# Shaping a nanobody against a MarR family regulator

An arginine on one of the target's helices offered a binder several things at once: a positive charge, hydrogen-bond donors and a long stem to lean against. The target was a bacterial EPS-associated transcriptional regulator of the MarR family, and the binder was a nanobody, numbered here sequentially along its chain. All structures and binding effects were computed from modelled interfaces, not measured.

Target sequence: MVPKEHSLQILKRLAADPKLSQRALAKELGISVGKTNYCLRALMEKGLVKTGNFRNSDNKLAYVYLLTPQGLEEKARLTVEFLKIKLSEYEALRAEIEELHQDAKAVALESPVEPIPSSLEKVASPQEQL

Starting nanobody: EVQLLESGGGLVQPGGSLRLSCAASGRTSGIDSMAWFRQAPGKERELVSEIDKDGSTDYADSVKGRFTISRDNSKNTLYLQMNSLKPEDTAVYYCNALVRSGRRFKDYWGQGTLVTVSS

Folding the sequences together gives this model.
Amino acid sequence: MVPKEHSLQILKRLAADPKLSQRALAKELGISVGKTNYCLRALMEKGLVKTGNFRNSDNKLAYVYLLTPQGLEEKARLTVEFLKIKLSEYEALRAEIEELHQDAKAVALESPVEPIPSSLEKVASPQEQL
Amino acid sequence: EVQLLESGGGLVQPGGSLRLSCAASGRTSGIDSMAWFRQAPGKERELVSEIDKDGSTDYADSVKGRFTISRDNSKNTLYLQMNSLKPEDTAVYYCNALVRSGRRFKDYWGQGTLVTVSS
């Protein structure tokens, strides 16, 4: 069973870059090449992705992955589904941050130390210059 | 933007050894992992071995114990030590680099070097 998040990520990336290799895709997804291959084969078996020929100086090196019309439809469906999931996660995180903010204010009221404004006190990272 | 140049291929007898080299030039700072692929006549290109940024290696089952991949980051050079060569290892060997740009990755390929294992 292919996770819906991986399905969407794969469909999105192949739509933007049909020449993307499985190794590159695996790195972007943060999963193994073997798992990536499994996910791609499952999408092809469902008729969402197909291979095509890419003519380069070496034709046999240049398989591409193309979305079928069904693949484009599934990408759209999953995009909407995941937008709903991400909005829900955002609202939950936002509520958690607000709770922590109120807790920090309560701690500041019980302490003689002045509260630290959360937006102004983050430490500049020494690695920021990269 | 990354160029890869293989060398070290040639004709060798069964049981012999060869060492392939791949020099990387250009914008090499983004190289995340490097690999050797091979393509025998009439066959599809296959992964032989890979070395990632942290030095972790992986090998195709057909070459485990006989081939050793290594990378010299100071010279931006990839190596493949091939021992106990068999006629089935005959192929064009290609160097590959997987280059990171932000959250994206792109493959770069060399031109290939021919290895022939024949008595």

That arginine, Arg23, began by forming salt bridges with the binder's Glu50 and Asp107 and hydrogen bonds with its Ser33 and Asn96. Each step was made from the baseline, the best design so far, and compared with it.

## Step 1: R103S + R104D + F105H

With R103S + R104D + F105H, predicted binding was far weaker. The binder's Arg104 had formed a salt bridge with the target's Glu28, while Phe105 lay against the target's Ala24, Lys27 and Glu28. Arg103 only grazed Glu28. The variant could not be placed reliably, but an aspartate facing Glu28 would plausibly turn attraction into repulsion.

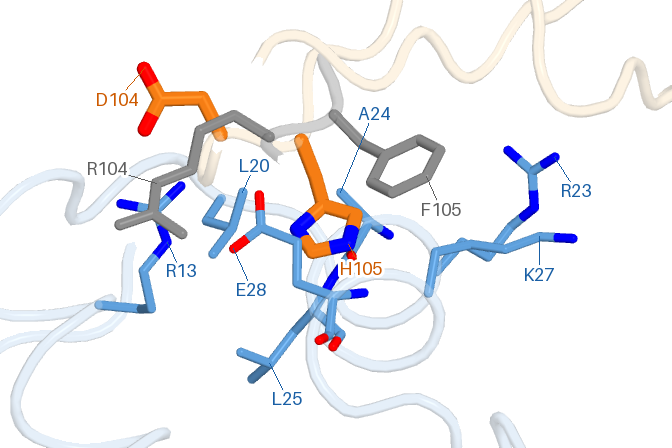
F105H and R104D overlaid on the baseline pose near Arg13, Ala24, Lys27 and Glu28, with old side chains gray, new ones orange and target residues blue. Only one of the repeated predictions is pictured each time, with dashes for its possible hydrogen bonds; only those that persist from model to model count as bonds in the text.

## Step 2: S33W + R104W + F105T

S33W + R104W + F105T scored far below the baseline. Tryptophan could not supply Arg104's charge, threonine offered the target's helix much less surface than Phe105, and the small Ser33 beside Arg23 became very bulky. Any of these might have mattered, and no dependable pose emerged to distinguish them.

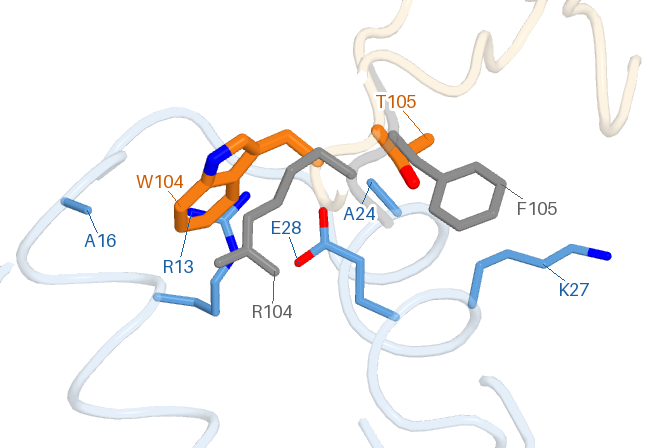
R104W and F105T overlaid on the baseline pose near the target's Arg13, Ala24, Lys27 and Glu28.

## Step 3: S33Q + L98W + R104N

S33Q + L98W + R104N was expected to be a much weaker binder. Leu98, in the binder's CDR3 loop, had nestled against the target's Arg23, Ala24 and Lys27, where tryptophan may have been too large. Glutamine lengthened residue 33, and asparagine removed the charge facing Glu28. The new binding geometry was uncertain.

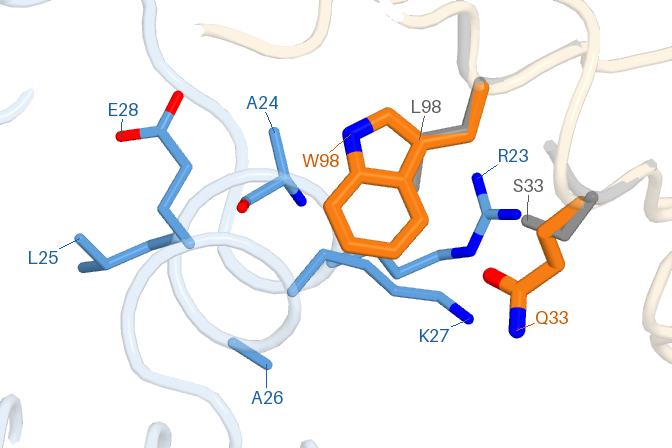
L98W and S33Q overlaid on the baseline pose near the target's Arg23, Ala24 and Lys27.

## Step 4: D32E + N96Y + R104S

D32E + N96Y + R104S was predicted to impair binding severely. The binder's Asp32 had paired with the target's Lys27, and glutamate kept that charge at a longer reach. Tyrosine might have crowded Arg23 where Asn96 had hydrogen-bonded, while serine could not replace Arg104's salt bridge. Without a trustworthy pose, these remained inferences.

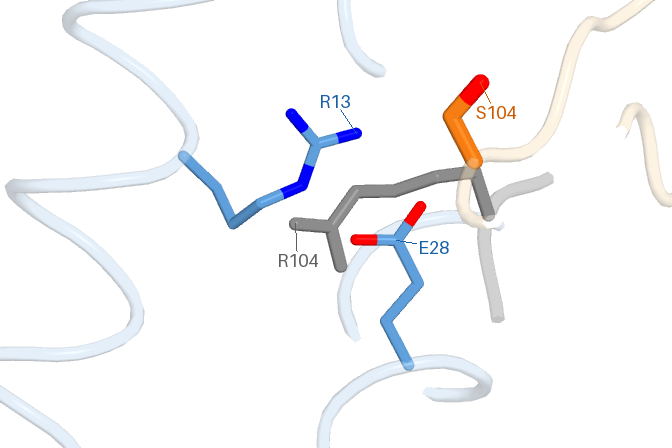
R104S overlaid on the baseline pose beside the target's Arg13 and Glu28.

## Step 5: D52E + N96T + D107T

Predicted binding fell sharply with D52E + N96T + D107T. The binder's Asp52 had only brushed Lys27, but Asn96 and Asp107 both engaged Arg23, and Asp107 also hydrogen-bonded to the target's Ser21. The short, branched threonines may have failed to reproduce this polar network, although the variant's placement was too uncertain to tell.

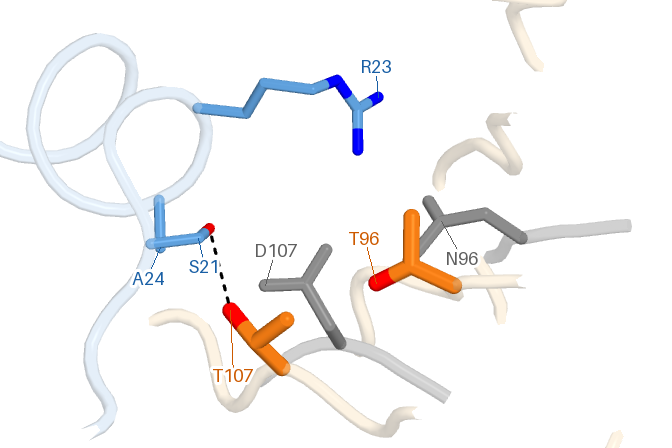
D107T and N96T near the target's Ser21, Arg23 and Ala24.

## Step 6: D32E + S33W + R103P

D32E + S33W + R103P scored well below the baseline and gave no reliable pose. Arg104 was retained, so replacing it could not be the only route to a loss. Enlarging the binder's residues 32 and 33 may have disturbed their fit against Lys27 and Arg23, or proline may have bent CDR3 unfavorably.

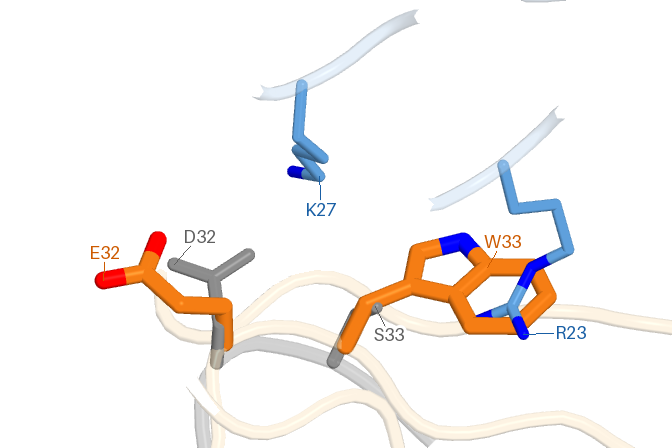
S33W and D32E overlaid on the baseline pose beside the target's Arg23 and Lys27.

## Step 7: A35I + E50R + L98P

A35I + E50R + L98P was predicted to diminish binding greatly. The binder's Glu50, a salt-bridge partner of Arg23, became a like charge that would probably repel it. Isoleucine added nonpolar bulk where Ala35 had just reached Arg23, and proline removed Leu98's projecting side chain. No convincing complex was obtained.

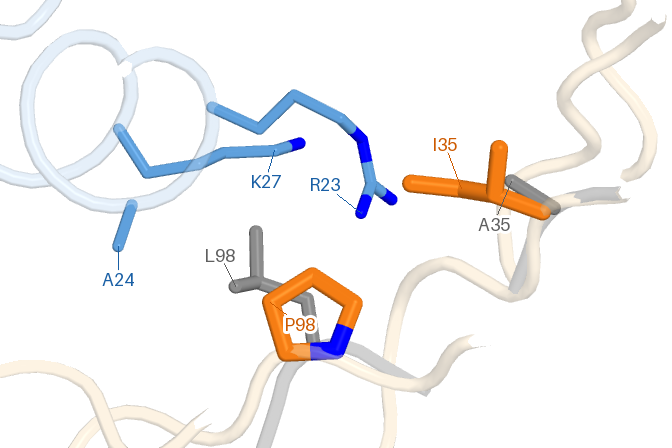
L98P and A35I overlaid on the baseline pose near the target's Arg23, Ala24 and Lys27.

## Step 8: S33Y + A35V + R104K

For S33Y + A35V + R104K, predicted binding was much weaker. Lysine kept the positive charge facing Glu28, though it lacked arginine's flat, hydrogen-bonding guanidinium group. The other substitutions enlarged small binder residues beside Arg23. With the pose unresolved and crowding equally plausible, this step could not show whether lysine alone would serve.

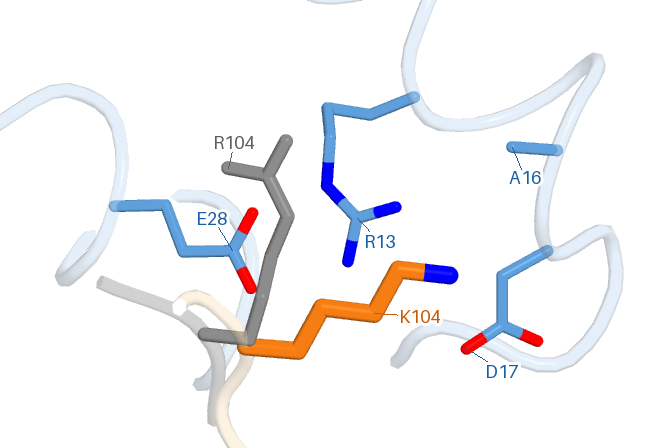
R104K overlaid on the baseline pose near the target's Arg13, Asp17 and Glu28.

## Step 9: D52N + R103S + F105Y

D52N + R103S + F105Y was expected to be a much stronger binder and became the baseline. Tyr105 preserved phenylalanine's contacts with Ala24, Lys27 and Glu28, including the backbone hydrogen bond to Glu28. Asn52 and Ser103 stayed at the fringe, like their predecessors.

The contacts changed elsewhere. The binder's Ala35 settled against Arg23, and in its framework Gln39 met the target's Tyr63 while Glu44 formed a salt bridge with the target's Arg41. Asp107 lost its salt bridge to Arg23. A small repositioning may have broadened the interface, but no single substitution could be credited. Since R103S also appeared in step 1, it was evidently tolerable in the right company.

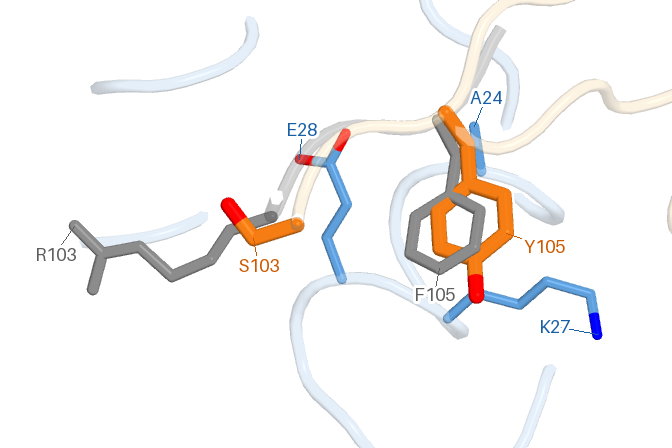
F105Y and R103S beside the target's Ala24, Lys27 and Glu28.

## Step 10: D32G + S33P + L98I

D32G + S33P + L98I scored far below the new baseline. Glycine removed the charge paired with Lys27, proline removed the hydroxyl bonded to Arg23, and together they probably altered the shape of CDR1. Isoleucine kept residue 98 hydrophobic but moved its branch point. The variant had no well-defined placement.

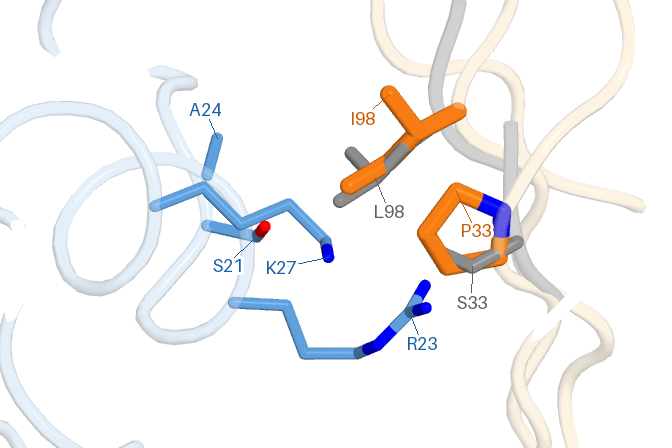
L98I and S33P overlaid on the baseline pose near the target's Arg23, Ala24 and Lys27.

## Step 11: G30S + A35D + E50W

G30S + A35D + E50W was predicted to improve binding, and all three substitutions were carried forward. Asp35 kept alanine's contact with Arg23 and added a salt bridge. Trp50 gave up glutamate's salt bridge but lay against both Arg23 and the target's Val33. Residue 30 made no persistent contact before or after.

The binder's Ile51 gained a backbone hydrogen bond to Arg23, and its Glu44 met the target's Met44. Meanwhile, Ser33 and Asn96 lost their hydrogen bonds to Arg23, and Phe37 lost contact with it. The gain plausibly came from relocating the negative charge, which freed position 50 for a ring suited to arginine's flat surface and valine's methyl groups.

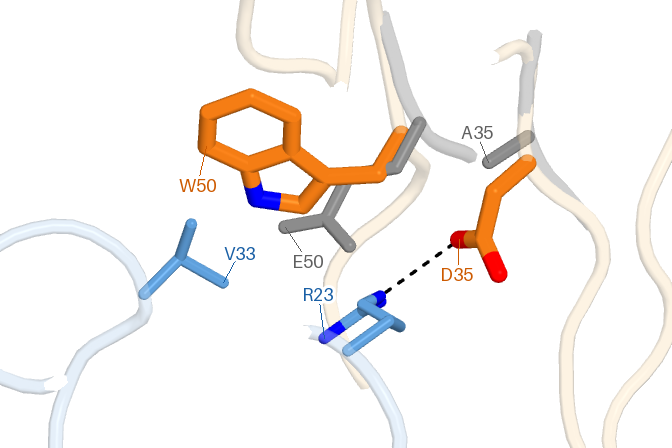
E50W and A35D beside the target's Arg23 and Val33.

## Step 12: S103V + R104Y + D107Y

S103V + R104Y + D107Y was predicted to impair binding heavily. Ser103 was peripheral, but Arg104 still paired with Glu28, and Asp107 hydrogen-bonded to both the side chain and backbone of the target's Ser21. The tyrosines removed the charges and probably fitted these polar spots poorly, though no firm pose confirmed this.

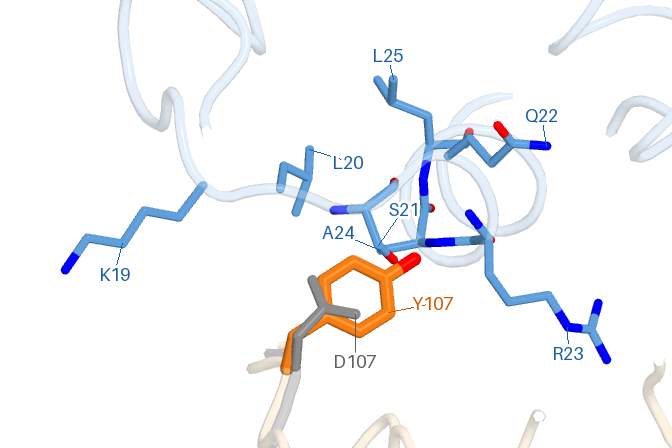
D107Y overlaid on the baseline pose near the target's Ser21, Gln22 and Arg23.

## Step 13: S33L + N52D + S103T

Predicted binding was far weaker with S33L + N52D + S103T, and the variant's position was uncertain. All three original binder residues had made only glancing contacts, so lost interactions did not explain the result. Leucine may have lacked room near Arg23 and Lys27, or restoring Asp52 may have undone part of step 9's gain.

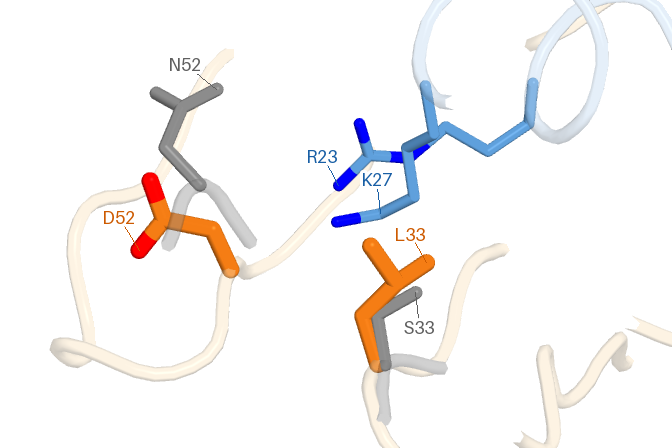
S33L and N52D overlaid on the baseline pose beside the target's Arg23 and Lys27.

## Step 14: D35L + I51Y + Y105V

D35L + I51Y + Y105V was expected to be a far weaker binder. Leucine could not keep Asp35's salt bridge to Arg23, and valine lacked the ring that covered Ala24, Lys27 and Glu28. Ile51 had bonded through its backbone, so tyrosine's effect there may have been indirect. No credible pose was found.

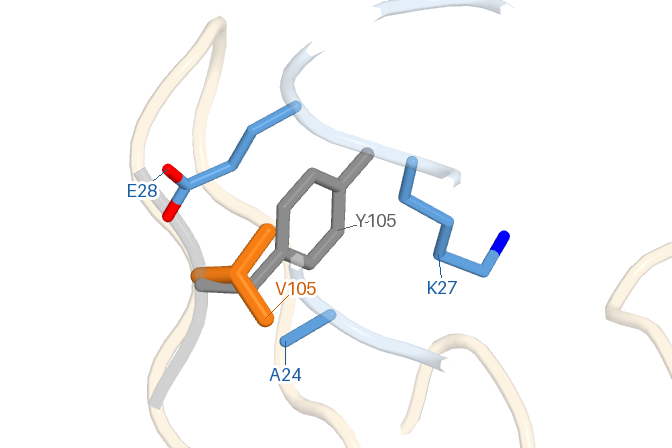
Y105V overlaid on the baseline pose beside the target's Ala24, Lys27 and Glu28.

## Step 15: S33V + N52T + S103D

S33V + N52T + S103D scored far below the baseline, without a settled pose. Again, the marginal original contacts explained little. Branched side chains at the binder's positions 33 and 52 might have crowded the area around Arg23, and Asp103 might have repelled the target's Glu28.

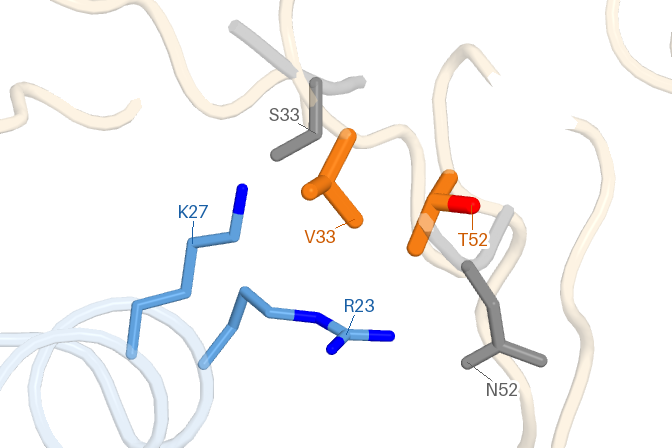
S33V and N52T near the target's Arg23 and Lys27.

## Step 16: W50G + R104S + Y105F

W50G + R104S + Y105F was predicted to diminish binding substantially. Gly50 lost Val33 and scarcely reached Arg23, while Ser104 lost the salt bridge to Glu28. Phe105 kept most of tyrosine's contacts but no longer met Ala24, and Ile51's backbone hydrogen bond disappeared.

The binder's Asn52 gained a hydrogen bond to Lys27 and its Asp58 a salt bridge to Arg23. These apparently could not offset the loss of the large side chains at 50 and 104.

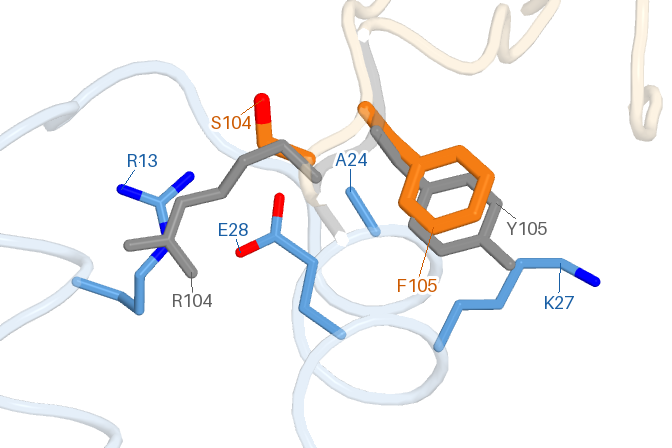
Y105F and R104S near the target's Arg13, Ala24, Lys27 and Glu28.

## The final design

The best design came from step 11 and carried G30S + A35D + E50W + D52N + R103S + F105Y. Its predicted binding was far stronger than the starting nanobody's, with moderate confidence in the modelled interface.

Final nanobody: EVQLLESGGGLVQPGGSLRLSCAASGRTSSIDSMDWFRQAPGKERELVSWINKDGSTDYADSVKGRFTISRDNSKNTLYLQMNSLKPEDTAVYYCNALVRSGSRYKDYWGQGTLVTVSS

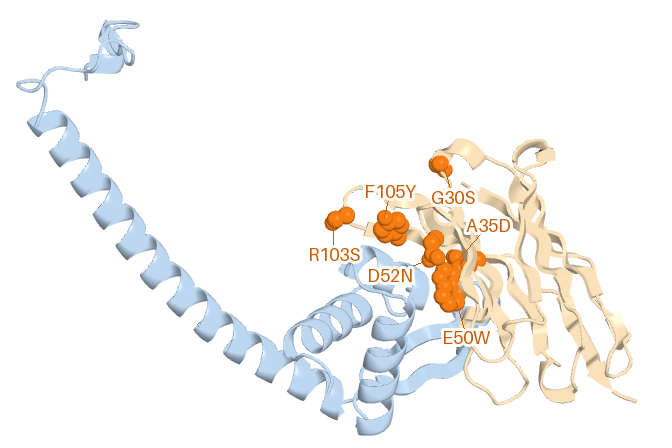
The whole final complex, with the target pale blue, the binder pale orange and side chains that differ from the start as orange spheres.

## What this target wanted from a binder

The predictions favored surrounding the target's Arg23 with both charge and surface: an acid at binder position 35, a large aromatic at 50 that also reached Val33, and leucines at 47 and 98. Along the same helix, they favored Asp32 facing Lys27, a tyrosine or phenylalanine ring at 105, and Arg104 facing Glu28, despite the target's positive Arg13 nearby.

The binder's Asp107 and Trp109 held the target's Ser21. Its framework extended the interface, with Glu44 against Arg41 and Met44, and Gln39 and Arg45 against Tyr63.

The predictions argued against replacing Arg104, Leu98 or Ser33, putting nonpolar bulk at 35, or placing like charges opposite Arg23 and Glu28. Because substitutions always came in groups, these preferences were inferred from combinations, and the repeated losses with changes at 104 and 33 were the most consistent warnings.